# Fitting a minibinder to a PIN domain protein

The surface this binder covers is built around a short helix and its flanking loops. The helix presents aromatic and aliphatic side chains, the loops expose backbone groups for hydrogen bonding, and several acidic residues lie around them. The target is a PIN domain nucleic acid-binding protein from Dehalogenimonas formicexedens.

Target sequence: MVLDTDLLSSFAWVNRADILCAMFSKNMVVPEEVLVELQRIQHIFEKIQKCVSDGHMGTVEFITGSPEATEYFLLVDSGIYGSGEAACMAYLKHHPGTMGSNNLADVFNYCQQNTRRLITTCDILLEACRISFITRATANSIWEGMIRKRRRLPSSTFDGYLALKGIVL

Starting minibinder, 66 residues: MPFADRTSEEKVAKLNEKSLAFLAIPNPSDREVERFMDFLRELAGGRLGERAAQVAFRTYRREAAQ

This is the structural model for those sequences.
């Protein structure tokens, strides 16, 4: 799973990057371009960097002249994507995996064109709840915390999201 | 033709050509580094050039460590 800046920061803002590590340990990849974007807010970067140093998340570097670097530059030059999004999509064009992103408006068509799955913060909280890593009450608490940190979510509560999607836990 | 008139594919191809040429210099002088940085700044509005610089110098540091 390749994780973009906004998704990683959403979990870091509420001190719940542990959920990512519990569910996806050693199956997460973070491009260096995403880490550069996270460095704009030091305490957020430090929380994600700890997940990397603890061995839960891997990193990838683009190499000049590689197909991944070439695709990254094409996506950057298009003007549509942030650097983190462009890096994740360029990596996934040339490697199997799922994109973790909350910016569906920008990335959905690219993932579909390249036959890649796309998952959001909401999908992760829902799955964590389904497999009993967290309770529904905990999912609502995390959701409220993310809203308080000005993260964009499709409902004011996790329960509201379940109702919106017609999901019964 | 001017960089502003090139397609993204043409710009990225030229970027890769010049970046690989720079990386082939074992111990680039300050002058050679500045010429490469000048090319990247000229390429297209800074954003592409900045990202290309990050990738090129990261590639350089990785190869130098080997």
């Amino acid at each position: 799973m390749v994780l973009d800046t906004d998704l990683l920061s959403s979990f870091a803002w509420v001190n719940r990057a542990d959920i990512l590590c519990a569910m996806f340990s050693k199956n997460m990849v973070v491009p260096e371009e995403v880490l550069v974007e996270l460095q704009r807010i030091q305490h957020i970067f430090e929380k994600i960097q700890k997940c990397v140093s603890d061995g839960h998340m891997g990193t990838v570097e683009f190499i000049t002249g590689s197909p991944e670097a070439t695709e990254y530059f094409l996506l950057v030059d298009s003007g549509i994507y942030g650097s983190g999004e462009a890096a994740c999509m360029a990596y996934l064009k040339h490697h199997p995996g799922t994109m973790g992103s909350n910016n569906l408006a920008d990335v959905f068509n690219y993932c579909q064109q390249n036959t890649r799955r796309l998952i959001t913060t909401c999908d992760i909280l829902l799955e964590a709840c389904r497999i009993s890593f967290i309770t529904r009450a905990t999912a609502n608490s995390i959701w409220e915390g993310m809203i308080r940190k000005r993260r964009r979510l499709p409902s004011s509560t996790f329960d509201g999201y379940l109702a919106l999607k017609g999901i019964v836990l | 033709m001017p960089f502003a008139d090139r397609t993204s594919e043409e710009k990225v191809a030229k970027l890769n050509e010049k970046s690989l040429a720079f990386l082939a210099i074992p111990n680039p002088s300050d002058r050679e580094v500045e010429r490469f940085m000048d090319f990247l700044r000229e390429l297209a509005g800074g954003r592409l050039g900045e990202r290309a610089a990050q990738v090129a110098f990261r590639t350089y540091r990785r190869e130098a460590a080997q």

All structures and binding effects here are computed, not measured.

The binder meets the target with its first and third helices. Each step makes two changes to the working design, meaning the best one so far. Changed residues always belong to the binder.

## Step 1: Lys11 to Glu, Thr59 to Asn

Q: What happens with Glu at position 11 in helix 1 and Asn at 59 in helix 3?

A: The pair is predicted to impair binding and is dropped. Asn59 adds hydrogen bonds to target Glu61 and Phe62 but loses threonine's packing against target Thr64. Glu11 gives up a salt bridge to target Asp77 and may repel that acid.

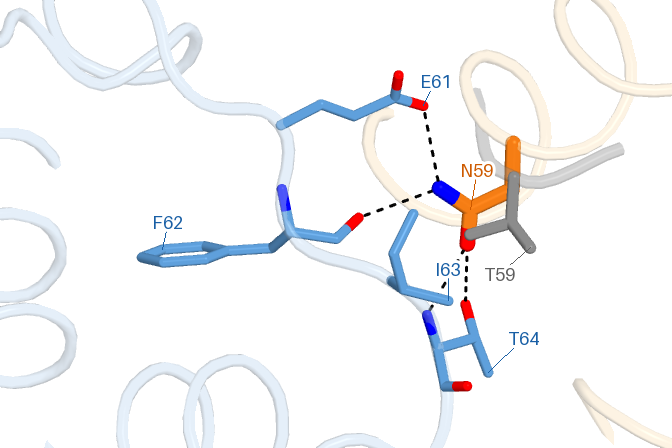
Thr59 to Asn, with the old side chain gray, the new one orange, and target Glu61, Phe62, Ile63 and Thr64 blue. Each close-up shows one of several predicted models, with close polar atoms joined by dashes; the text follows the consensus of the predictions, so the two can differ.

## Step 2: Lys11 to Ile, Arg47 to Ile

Q: Can isoleucine replace both Lys11 and helix 3's Arg47?

A: The swap is predicted to be neutral, and the working design stays. The salt bridge to target Asp77 and a hydrogen bond to target Tyr81's backbone disappear, while binder Glu9 gains contact with target Leu74. Neither lost bond seems essential here.

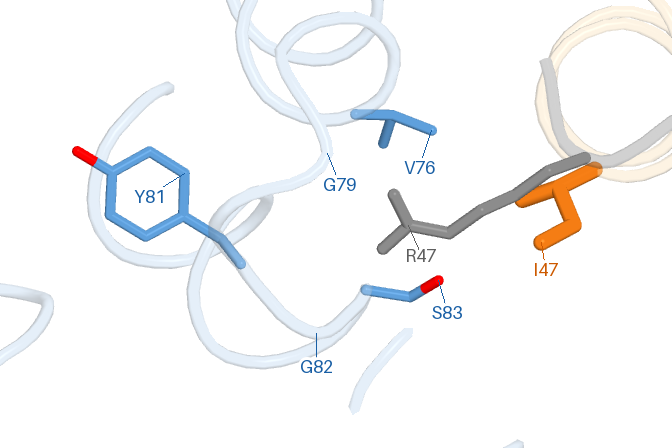
Arg47 to Ile, with target Val76, Tyr81 and Ser83.

## Step 3: Leu48 to Ile, Arg51 to Phe

Q: How does helix 3 fare with Ile48 and Phe51?

A: The modelled interface deteriorates sharply, so neither is kept. Ile48 still touches target Phe73 and Asp77. Phe51 lies against target Tyr72, Val76 and Ser83 as arginine did, minus the hydrogen bond to Ser83. A rigid ring or altered branching may fit poorly.

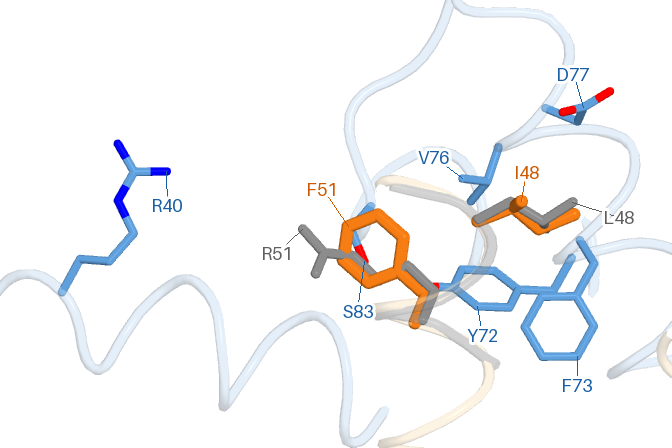
Arg51 to Phe and Leu48 to Ile, with target Tyr72, Phe73, Val76 and Asp77.

## Step 4: Ser8 to Arg, Arg62 to Lys

Q: What about Arg8 and Lys62, at opposite ends of the interface?

A: They are predicted to be strongly deleterious and are discarded. Arg8 replaces serine's hydrogen bond to target Asp77 with a salt bridge and reaches target Leu74 and Ser78. Position 62 only grazes the target either way. These contacts do not explain the loss.

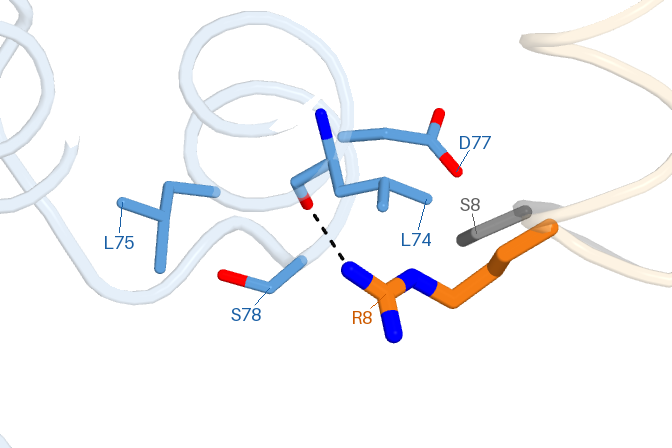
Ser8 to Arg, with target Leu74, Asp77 and Ser78.

## Step 5: Ser19 to Arg, Arg62 to Tyr

Q: How do Arg19 and Tyr62 do at the rim?

A: This pair is predicted to impair binding severely and is set aside. Ser19 brushed target Thr64, and Arg62 brushed target Glu61 and Ile63. The variant cannot be placed reliably on the target, leaving the cause unclear.

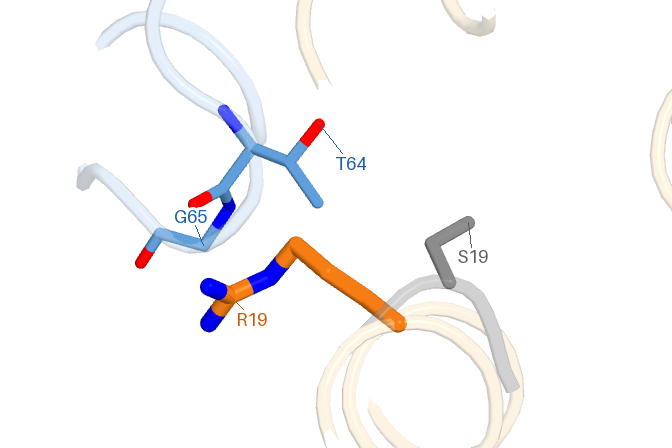
Ser19 to Arg, overlaid on the earlier design's pose, with target Thr64 and Gly65.

## Step 6: Asn16 to Arg, Arg58 to Asp

Q: What follows from Arg16 in helix 1 and Asp58 in helix 3?

A: The combination is predicted to be very harmful and is rejected. Asn16 hydrogen-bonded to target Thr70, while Arg58 paired with target Glu33 and lay against target Glu32 and Glu61. No dependable complex emerges, but those three glutamates would plausibly repel an aspartate.

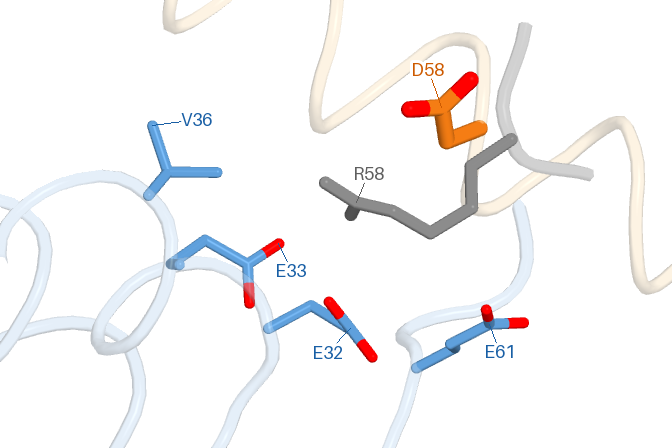
Arg58 to Asp, overlaid on the earlier design's pose, with target Glu32, Glu33 and Glu61.

## Step 7: Lys11 to Tyr, Ser19 to Thr

Q: Do Tyr11 and Thr19 suit helix 1?

A: The modelled interface deteriorates greatly, and both are dropped. Tyr11 loses the salt bridge to target Asp77, though binder Arg47 forms one. Thr19 settles against target Thr64 while binder Leu20 and Leu23 leave it, possibly a poor trade.

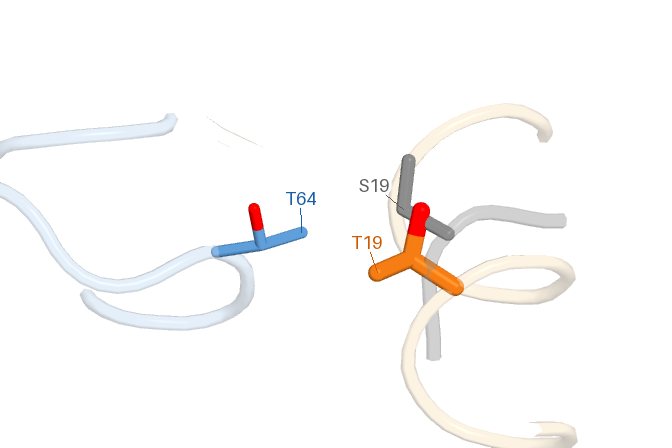
Ser19 to Thr, with target Thr64.

## Step 8: Arg47 to Val, Thr59 to Tyr

Q: What if helix 3 carries Val47 and Tyr59?

A: This is predicted to be deleterious and is not adopted. Val47 touches target Val76 instead of bonding to target Tyr81. Tyr59 makes no lasting contact, suggesting that its ring cannot reproduce threonine's close, hydrogen-bonded fit with target Thr64.

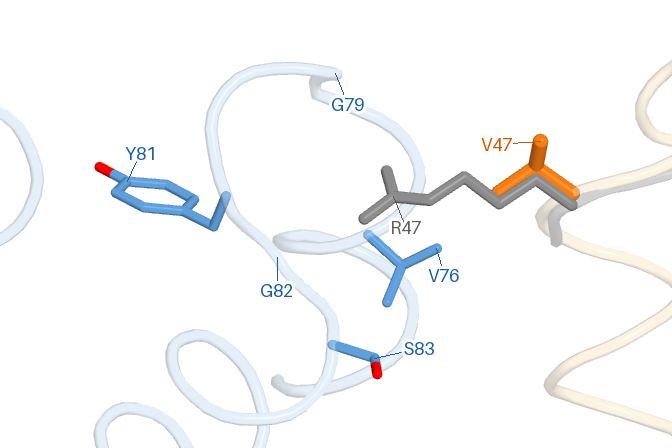
Arg47 to Val, with target Val76, Tyr81 and Ser83.

## Step 9: Ser8 to Gln, Arg51 to Ala

Q: What comes of lengthening Ser8 to Gln and shortening Arg51 to Ala?

A: The pair is predicted to improve binding and joins the working design. Gln8 shifts its hydrogen bond from target Asp77 to target Leu74's backbone. Ala51 loses the bond to target Ser83 but nestles against target Tyr72, Phe73 and Val76, and removes a positive charge near target Arg40. Less repulsion and a snugger fit may contribute, though neither change is tested alone.

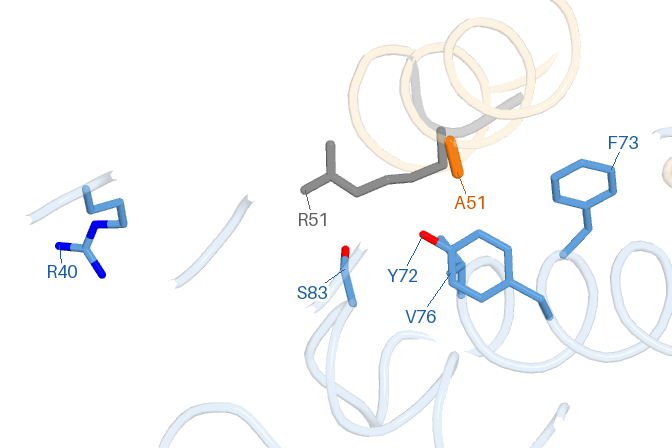
Arg51 to Ala, with target Arg40, Tyr72, Phe73 and Val76.

## Step 10: Val12 to Thr, Arg47 to Tyr

Q: How does the new working design respond to Thr12 and Tyr47?

A: Together they are predicted to be highly deleterious, so neither stays. Val12 rested on target Thr70, Phe73 and Leu74, and Arg47 bonded to the target backbone at Val76 and Tyr81. The variant's placement is uncertain, but a hydroxyl may be unwelcome in valine's largely nonpolar site.

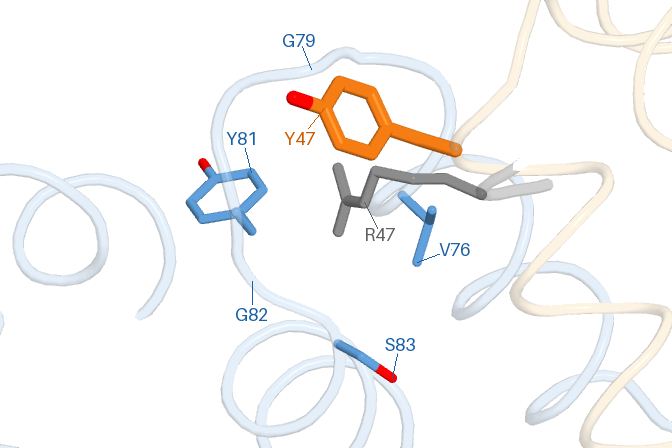
Arg47 to Tyr, with target Val76, Tyr81 and Ser83.

## Step 11: Arg47 to Phe, Leu48 to Phe

Q: Can neighboring positions 47 and 48 both take phenylalanine?

A: The two rings are predicted to impair binding greatly and are discarded. Phenylalanine cannot supply Arg47's side-chain hydrogen bonds and may crowd Leu48's place against target Phe73 and Asp77. Without a trustworthy bound structure, this remains conjecture.

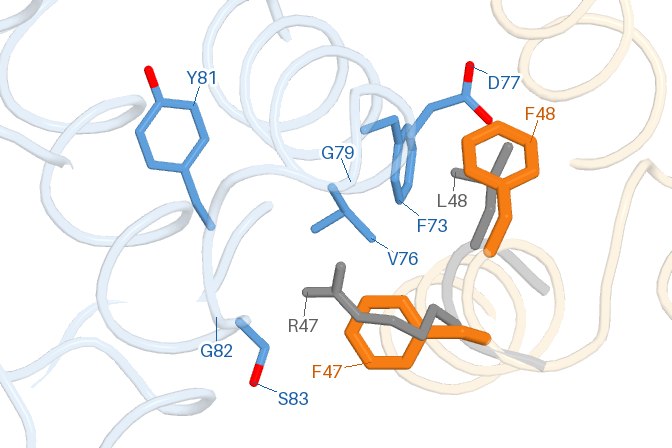
Arg47 to Phe and Leu48 to Phe, with target Phe73, Val76, Asp77 and Tyr81.

## Step 12: Lys11 to Glu, Arg58 to Leu

Q: What happens when Glu11 and Leu58 replace two basic residues?

A: The result is predicted to be very harmful and is not kept. The old side chains formed salt bridges to target Asp77 and Glu33, which neither replacement can do. No reliable binding mode appears, perhaps because the binder's charge now matches this acidic surface less well.

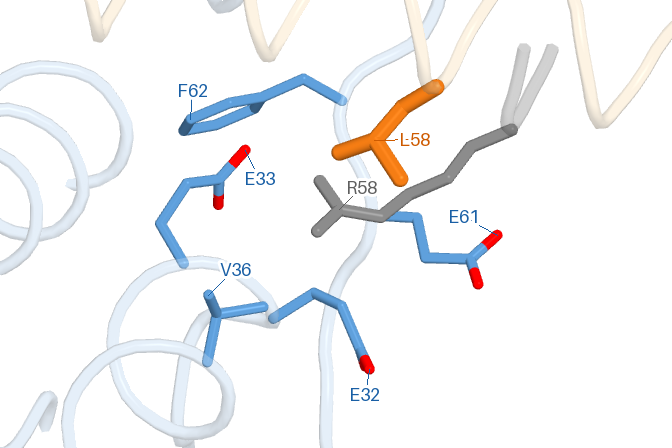
Arg58 to Leu, overlaid on the earlier design's pose, with target Glu32, Glu33 and Glu61.

## Step 13: Pro2 to Ser, Gln8 to Ser

Q: What does serine do at loop position 2 and back at position 8?

A: These changes are predicted to be beneficial, and both are carried forward. Ser8 gives up glutamine's contacts with target Leu74 and regains its hydrogen bond to target Asp77. Position 2 has no stable target contact before or after, so any effect there is probably indirect.

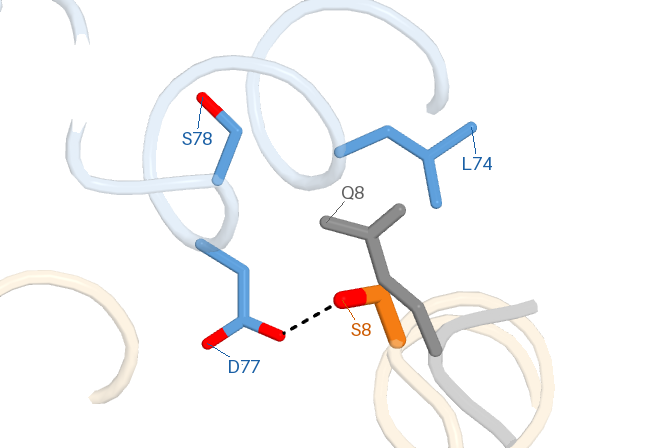
Gln8 to Ser, with target Leu74, Asp77 and Ser78.

## Step 14: Ala51 to Gln, Arg61 to Lys

Q: How do Gln51 and Lys61 work in helix 3?

A: The modelled interface deteriorates markedly, and both are rejected. Gln51 hydrogen-bonds to target Tyr72 but loses alanine's contacts with target Phe73 and Val76. Lys61 drops the salt bridge that binder Arg61 makes with target Glu61 in the working design. Either loss could matter.

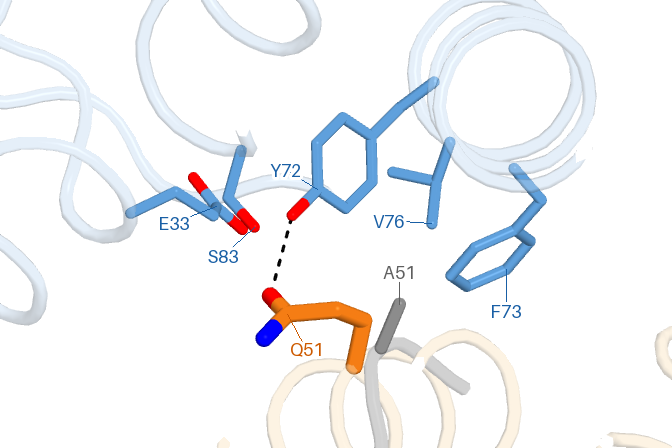
Ala51 to Gln, with target Tyr72, Phe73 and Val76.

## Step 15: Ala51 to Val, Thr59 to Gln

Q: And Val51 alongside Gln59?

A: This pair is predicted to be harmful and is set aside. Val51 keeps alanine's partners, and Gln59 still bonds to target Thr64. However, binder Val55 leaves target Tyr72 and binder Arg61 loses its salt bridge, hinting that added bulk nudges the helix.

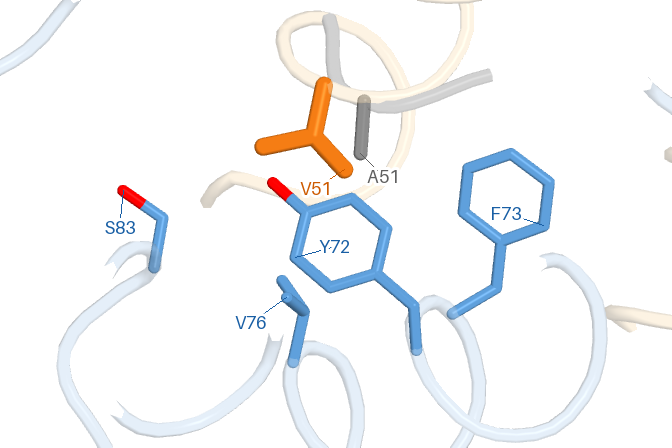
Ala51 to Val, with target Tyr72, Phe73 and Val76.

## Step 16: Val12 to Ile, Arg61 to Asn

Q: What is the effect of Ile12 with Asn61?

A: They are predicted to impair binding, so the working design stands. Ile12 retains target Phe73 and Leu74 but loses target Thr70. The short, neutral Asn61 cannot replace the salt bridge to target Glu61, which may add to the cost.

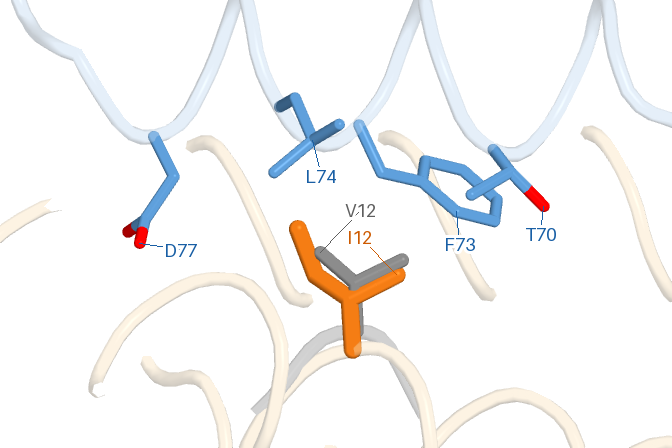
Val12 to Ile, with target Thr70, Phe73 and Leu74.

## Step 17: Lys11 to Arg, Leu48 to Met

Q: How do the chemically similar Arg11 and Met48 compare?

A: They are predicted to be strongly deleterious and are dropped. Arg11 still pairs with target Asp77, and Met48 still meets target Phe73 and Asp77. Binder Ser8, Arg47 and Arg61 shed contacts, but these do not clearly explain so large a decline.

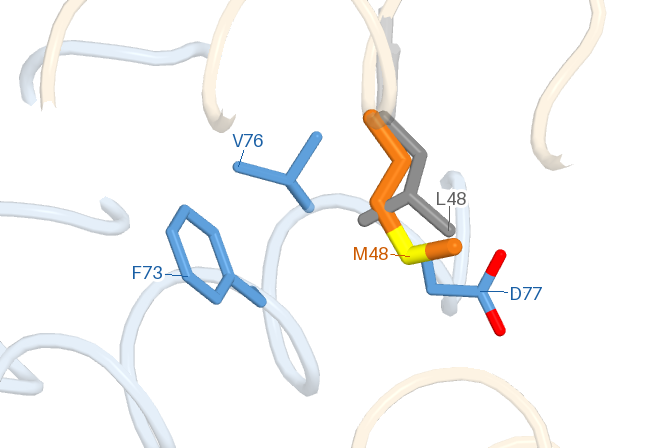
Leu48 to Met, with target Phe73, Val76 and Asp77.

## Step 18: Glu9 to Leu, Arg47 to Leu

Q: Can leucine stand in for Glu9 and Arg47?

A: The modelled interface deteriorates, and neither is kept. Leu9 touches target Leu74 as glutamate did. Leu47 only skims target Val76, without arginine's hydrogen bonds to target Tyr81 and Ser83. Since Ile47 was tolerated in step 2, other losses, including binder Arg61's salt bridge, may contribute.

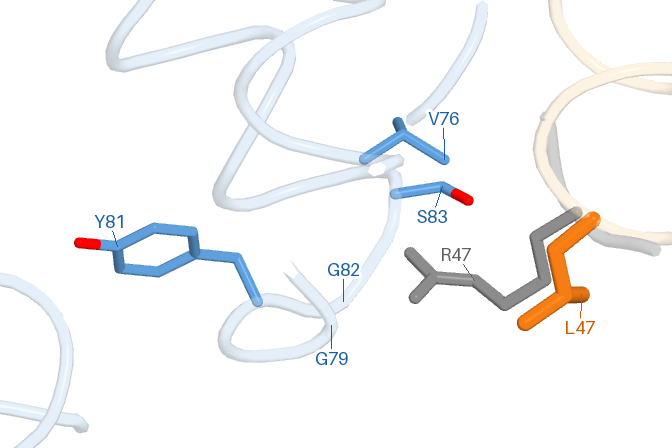
Arg47 to Leu, with target Val76, Tyr81 and Ser83.

## Step 19: Leu23 to Ala, Arg61 to Asp

Q: What do Ala23 in helix 1 and Asp61 in helix 3 bring?

A: They are predicted to impair binding severely and are discarded. Ala23 no longer reaches target Thr64, and binder Thr59 loses its hold there too. Asp61 replaces a salt-bridge partner of target Glu61 with a like charge. Together they seem to loosen the grip on this loop.

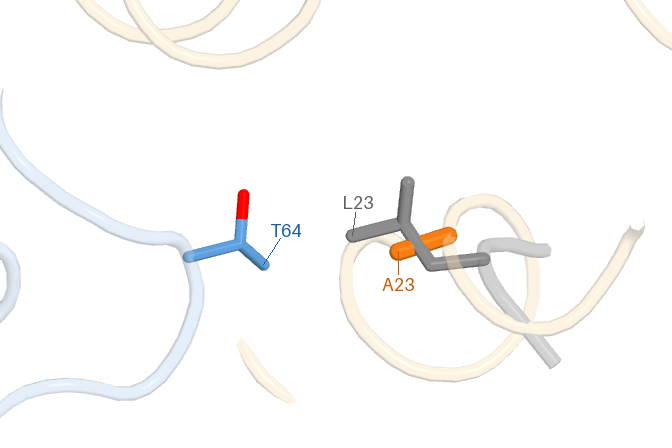
Leu23 to Ala, with target Thr64.

## What this target wants

The best design comes from step 13 and differs from the start only by Pro2 to Ser and Arg51 to Ala. Its interface is modelled with confidence, and it is predicted to bind far better than the starting design.

Final sequence: MSFADRTSEEKVAKLNEKSLAFLAIPNPSDREVERFMDFLRELAGGRLGEAAAQVAFRTYRREAAQ

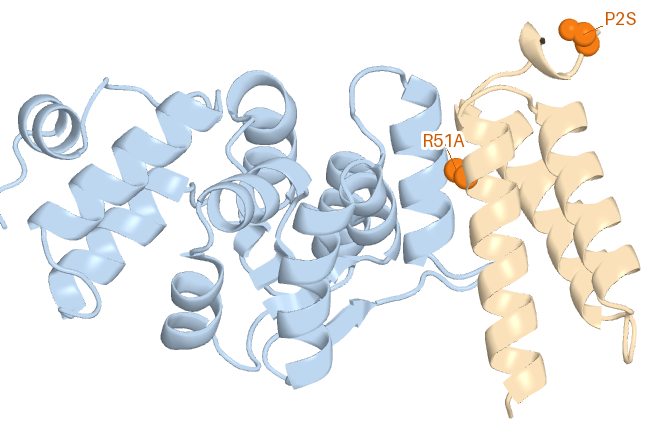
The final complex, with the target pale blue, the binder pale orange, and the changed side chains Ser2 and Ala51 as orange spheres.

Because changes came in pairs, lessons about single positions are inferences. The predictions favor a compact nonpolar center, with binder Val12, Leu48, Ala51, Ala52 and Val55 gathered around target Phe73. Position 51 appears to suit a small, uncharged side chain.

Around that center, they favor positive charge at binder positions 58, 61 and 62, facing target Glu33 and Glu61. Short hydrogen-bonding residues complete the fit: binder Ser8 meets target Asp77, binder Asn16 meets target Thr70, and binder Thr59 holds target Thr64, helped by packing from binder Leu20 and Leu23. Binder Lys11 and Arg47 add polar contacts, although replacing both with isoleucine was predicted to be harmless in the starting design.

The predictions argue against enlarging or reshaping the central side chains, placing acids opposite the target's acids, and giving up the contacts around target Thr64.